The target is a DUF952 domain-containing protein: MESLYHITTGRDWEAAVASDTPYTLSTLGKTLDEVGFIHCSFAGQVARIANHFYRDQTGLVLLTIDPARLQSPVKVESVAGTDEQFPHLYGPLHPEAVVSCQEFAPGPDGVFTFGVRSES

The starting nanobody (VHH), numbered sequentially along its chain: QVQLQESGGGLVQAGGSLRLSCAASGTTISTYVLGWYRQAPGKEREFVATIAANGGTNYADSVKGRFTISRDNAKNTVYLQMNSLKPEDTAVYYCAVENTWPGGKPYWGQGTQVTVSS

This is the structural model for those sequences.
Amino acid sequence: MESLYHITTGRDWEAAVASDTPYTLSTLGKTLDEVGFIHCSFAGQVARIANHFYRDQTGLVLLTIDPARLQSPVKVESVAGTDEQFPHLYGPLHPEAVVSCQEFAPGPDGVFTFGVRSES
Amino acid sequence: QVQLQESGGGLVQAGGSLRLSCAASGTTISTYVLGWYRQAPGKEREFVATIAANGGTNYADSVKGRFTISRDNAKNTVYLQMNSLKPEDTAVYYCAVENTWPGGKPYWGQGTQVTVSS
């Protein structure tokens, strides 16, 4: 399975890292307990999800997750309102599974980009 | 497209029980957070219960210990068992598929009437 991605705030991620405890949020403002899984994305989904759901947010980071290091199962399944499938992590995210944490902000035009293939 | 149809409502005396069902079509419900909400005349729709994708439940304080939410993924159905009913439980009950994305809106059923007589 290729890398997974998770959008969160720097504050929320740093709190988990600083306390050396598993990360237990699902989406912005919702917990793993409330949802039952942590929402993740594949590379090709990241920018669209950010532009549709996260445009009014600041202080975001993008976590890159190595699925081989996960301690909980990933299920690739649809969400309400679409047949599109997303990777869902059914358990806490342990910091050792996160191989990168990068600041994630829109460009000057207010649009998020990520993983855009070069077209020439 | 998700379509939800509630059933099982009716008239019951205080202290009685009802079981509501909500059948989903157009998708499977196993990955969804499912909920029950209710709306009494002249009042805003209020939260009753949710069941998360992993089976975890949450209830409004006014129904804790009396109502039980459950799901049967094989039948694509969510249930609300309502015991020890009170007149103040009288409302139209709606099932919902929760939208777990930031700012997302729930998908609603058409509702079923529950009337609890004193």

All structures and judgments of binding here come from computation, not experiment.

Round 1 makes N54L in CDR2, where the asparagine rests against target G36. The variant is inferior by the score, and the starting design remains the template. No reliable binding pose emerges, so contacts cannot explain the result.

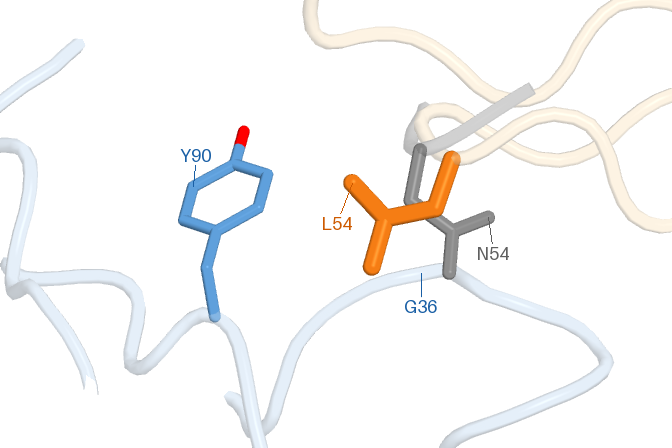
N54L beside target G36 and Y90, with the old side chain gray, the new one orange and target residues blue. Throughout, dashed lines are the polar contacts of just the one model drawn; the text goes by what most predictions agree on, which may be fewer bonds.

Round 2 introduces S30R/Y32M in CDR1. S30 has no stable target contact, while Y32 lies against target V79 and A80. The pair is superior by the score and becomes the template. R30 forms a salt bridge with target E77, and M32 keeps only A80. Binder T31 gains target F37 and H88, binder W101 gains V79, and binder Y107 loses A80. The slimmer, flexible methionine may let its neighbours settle closer, although neither substitution is isolated.

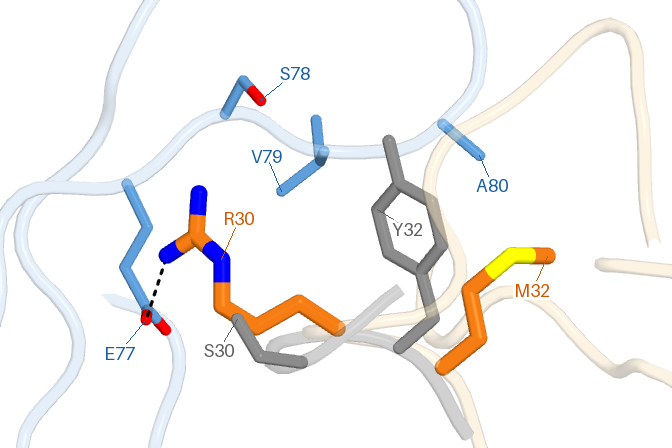
S30R/Y32M with target E77, S78, V79 and A80.

Round 3 tests P102T in CDR3, where proline nestles among target T27, L28, F53 and Y54. By the score, the result is inferior. Threonine keeps the latter three contacts and hydrogen-bonds to the L28 backbone, but loses target T27. Proline's rigid, nonpolar ring probably suits this largely hydrophobic patch better.

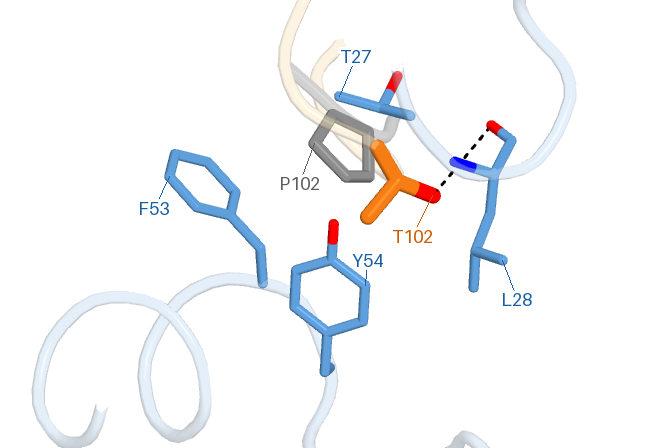
P102T with target T27, L28, F53 and Y54.

Round 4 combines T31I/A52F. In CDR1, T31 contacts target F37, E77 and H88 and hydrogen-bonds to the S78 backbone; in CDR2, A52 grazes target D33 through G36. This design is inferior to the template. I31 retains only E77, and F52 meets target E34. Binder A53 and N54 lose their hold on target V35, G36 and F37, suggesting that the bulky ring displaces CDR2.

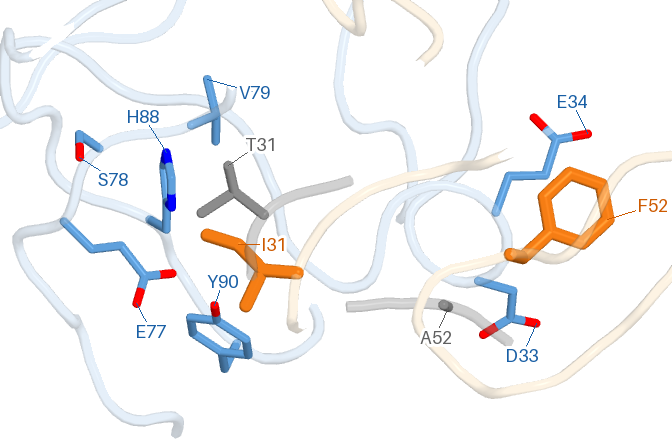
T31I/A52F with target D33, E34, E77, S78 and H88.

In round 5, V33K/P102G replaces a CDR1 valine that skims target E34 and V35, and the proline lying against target T27, L28, F53 and Y54. The score rates the pair far inferior, and no dependable pose is found. Glycine may loosen CDR3, or lysine may fit poorly beside V35; the effects cannot be separated.

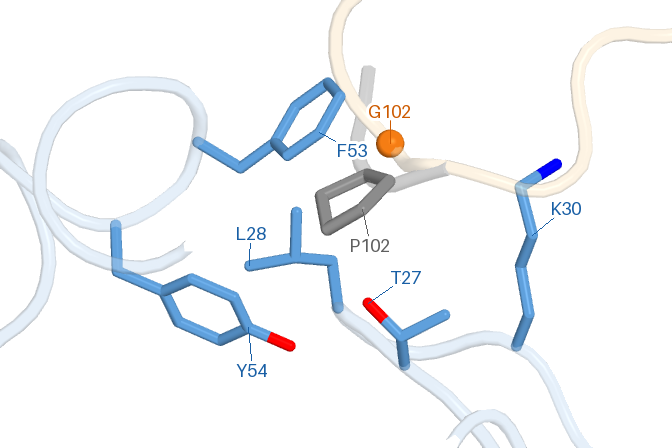
P102G with target T27, L28, K30, F53 and Y54.

Round 6 makes R30G at the arginine paired with target E77. The variant is about level by the score, and the template keeps R30. Glycine makes no lasting contact, and the neighbouring packing changes of round 2 reverse. The salt bridge thus appears dispensable, which points tentatively to Y32M as the source of that earlier gain.

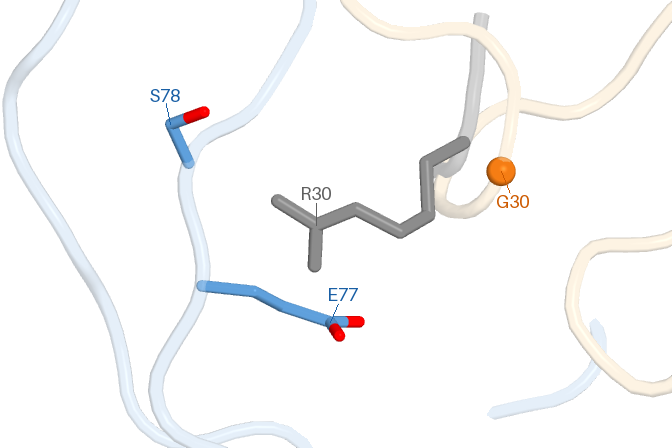
R30G with target E77 and S78.

Round 7 applies W101S to the CDR3 tryptophan seated among target H39, I49, F53, V79 and F86. The outcome is far inferior, with no trustworthy pose. Serine is presumably too small and polar to fill this mostly hydrophobic pocket.

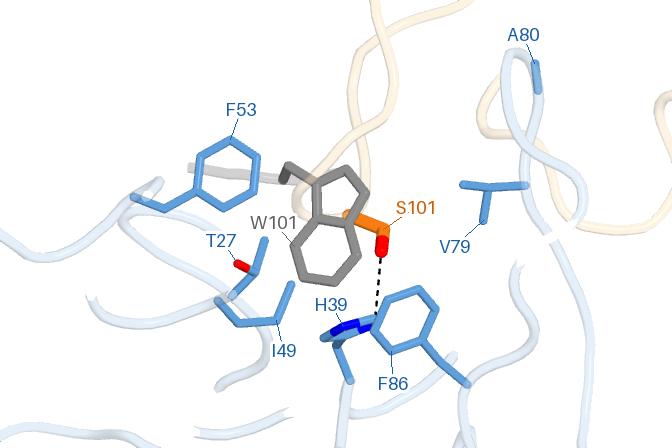
W101S with target H39, I49, F53, V79 and F86.

Round 8 takes T31I alone, replacing the threonine that touches target F37, E77 and H88 and bonds to the S78 backbone. It is far inferior by the score. I31 contacts only target V79, probably because it is larger and lacks the hydrogen-bonding hydroxyl. The milder decline in round 4 suggests that A52F partly offsets this substitution, though the contacts do not show how.

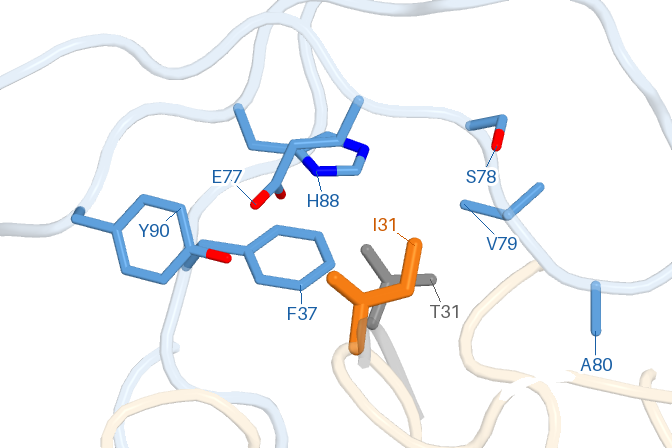
T31I with target F37, E77, S78, V79 and H88.

Round 9 brings T27G/R30E to CDR1, where binder T27 brushes target A80 and R30 pairs with target E77. The combination proves inferior. Neither new residue holds a contact; binder T31 loses target F37 and H88, and W101 loses V79. Since R30G sheds the salt bridge and the same packing without penalty, repulsion from E77 or added flexibility at G27 is the likelier cause.

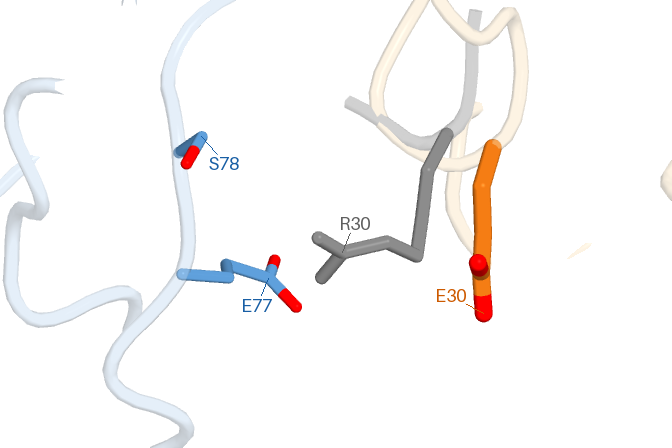
R30E with target E77 and S78.

In round 10, R30Y/A52T changes the partner of target E77 and the alanine lightly touching target D33 through G36. By the score, this variant is far inferior. Y30 finds no steady partner, and binder T31 loses target F37 and H88. T52 presses on target G36, while binder A53 loses its backbone hydrogen bond to V35. That bond also disappears in the A52F variant, hinting that position 52 has little spare room.

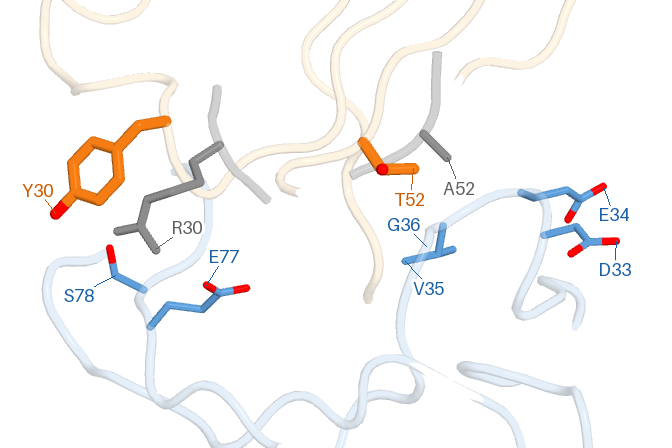
R30Y/A52T with target D33 through G36, E77 and S78.

Round 11 tests A53S/T100E. Binder A53 bonds backbone to backbone with target V35 and touches F37. In CDR3, T100 contacts target V35 and H39, hydrogen-bonding to H39 and, through its backbone, to target T27. The design scores as inferior. E100 keeps both bonds, adds another to target H88 and reaches F37 and V79, but S53 merely grazes target Y90. Losing the CDR2 attachment, or partly burying a charge, may outweigh the added contacts.

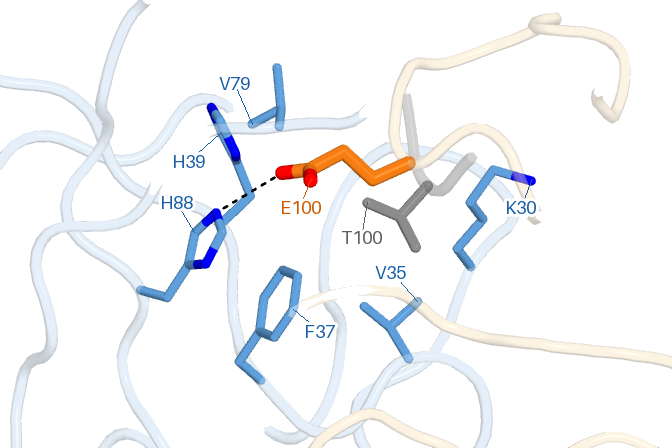
T100E with target V35, F37, H39, V79 and H88.

Round 12 repeats N54L on the current template, where the asparagine touches target G36 and Y90. Here it is far inferior by the score, again without a reliable pose. The two results suggest that asparagine's polarity, or its ease in forming tight turns, supports CDR2.

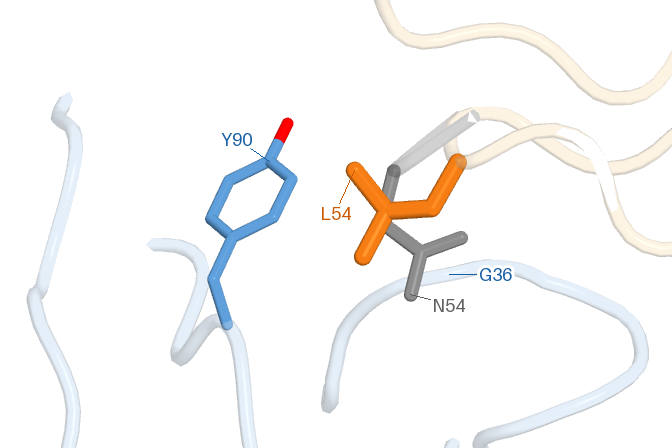
N54L with target G36 and Y90.

Round 13 introduces T27N/G104K. Binder T27 skims target A80, and G104 in CDR3 has no persistent contact. The pair is inferior to the template. N27 only brushes target T82, while K104 lies against target F53. Binder T100 loses its hydrogen bond to target H39, and T31 loses F37 and H88. The long lysine may disturb the seating of CDR3, but N27 could also contribute.

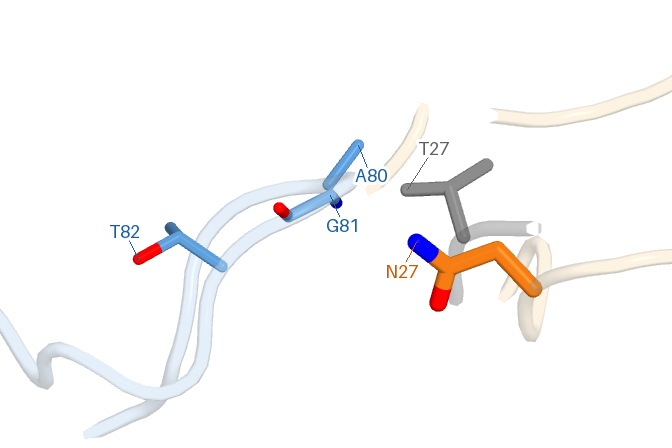
Binder T27N with target A80, G81 and T82.

Round 14 makes G104S at that same unengaged glycine. The variant is superior by the score and is carried forward as the template. Serine only lightly touches target K30, but binder T100 gains a backbone hydrogen bond to target H39, and R30 adds packing against E77. A small polar side chain plausibly steadies CDR3 without crowding it.

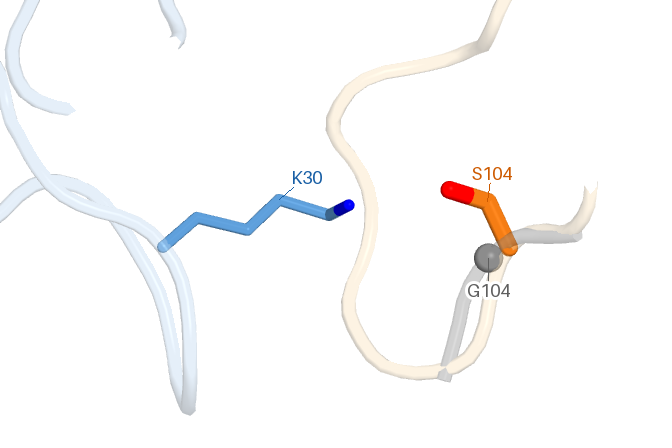
G104S with target K30.

Round 15 applies W101L/P102K. The tryptophan sits among target H39, I49, F53, V79 and F86, and the proline against target T27, L28, F53 and Y54. The score places this design far inferior to the template. L101 no longer reaches I49 or F86, and K102 contacts only target L28 and Q57. As rounds 3 and 7 also suggest, this surface seems to favor a large aromatic residue followed by a compact ring.

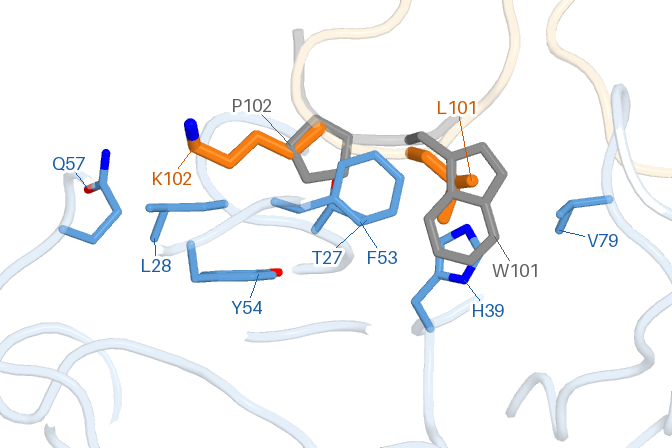
W101L/P102K with target L28, H39, F53, Y54, Q57 and V79.

In round 16, V33I/T100S changes the valine grazing target E34 and V35, and the threonine that contacts target V35, F37 and H39 and bonds to target T27 and H39. The result is superior by the score and becomes the template. I33 rests against target K30, E34 and V35, and binder E98 also gains K30. S100 retains only the V35 contact and the backbone bond to target T27. Isoleucine's extra carbon may fill a gap, although T100S is not tested separately.

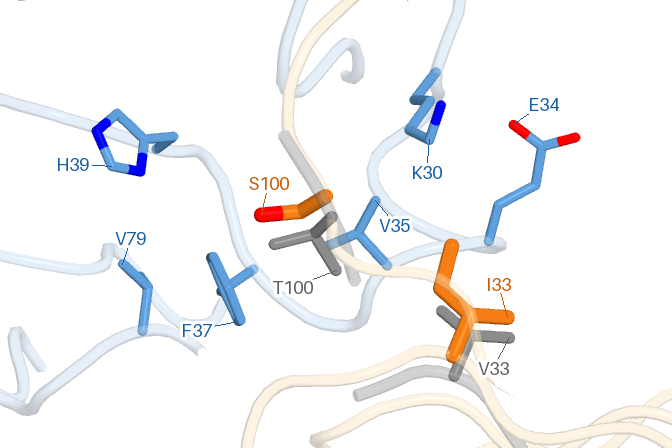
V33I/T100S with target K30, E34, V35, F37 and H39.

Round 17 tests T27E/I33V, where binder T27 brushes target A80 and G81, and I33 contacts target K30, E34 and V35. It is inferior by the score. E27 meets A80 and hydrogen-bonds to the G81 backbone, but V33 keeps only V35, and binder E98 loses K30. This supports a role for the longer isoleucine, without excluding a cost from E27.

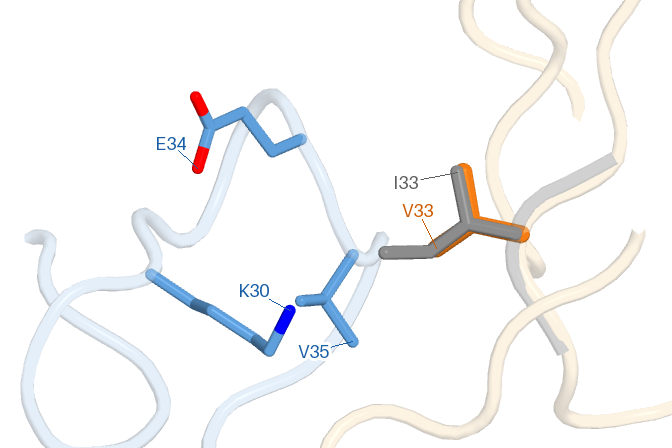
I33V with target K30, E34 and V35.

The best design overall is the round 16 template, S30R/Y32M/V33I/T100S/G104S, which is far superior to the start by the score and has a confidently predicted interface: QVQLQESGGGLVQAGGSLRLSCAASGTTIRTMILGWYRQAPGKEREFVATIAANGGTNYADSVKGRFTISRDNAKNTVYLQMNSLKPEDTAVYYCAVENSWPGSKPYWGQGTQVTVSS

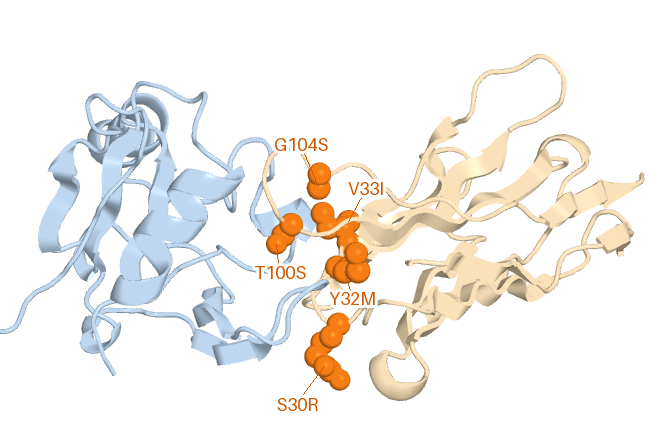
The final complex, with the target pale blue, the binder pale orange and side chains that differ from the start as orange spheres.

Against this target, the predictions favor a large aromatic anchor, binder W101, in the pocket of target H39, I49, F53, V79 and F86, followed by a rigid P102 against target L28, F53 and Y54. In CDR1, they favor a small hydroxyl-bearing T31 near target F37, E77 and H88, and probably hydrophobic M32 and I33 against target A80 and V35, respectively. In CDR2, small A52 and A53 appear to preserve the backbone bond to target V35, with polar N54 beside target G36 and Y90. A small polar residue suits binder position 104: in the final model, S104 hydrogen-bonds to target K30, which also forms a salt bridge with binder E98.

The predictions disfavor shrinking W101, replacing P102, and placing branched hydrophobic residues at binder positions 31 or 54. Paired substitutions argue less firmly against enlarging positions 52 and 53 or adding charge at 33, 100 or 104. An added polar contact does not ensure stronger predicted binding: the salt bridge to target E77 appears optional, and new hydrogen bonds do not rescue designs that give up packing elsewhere.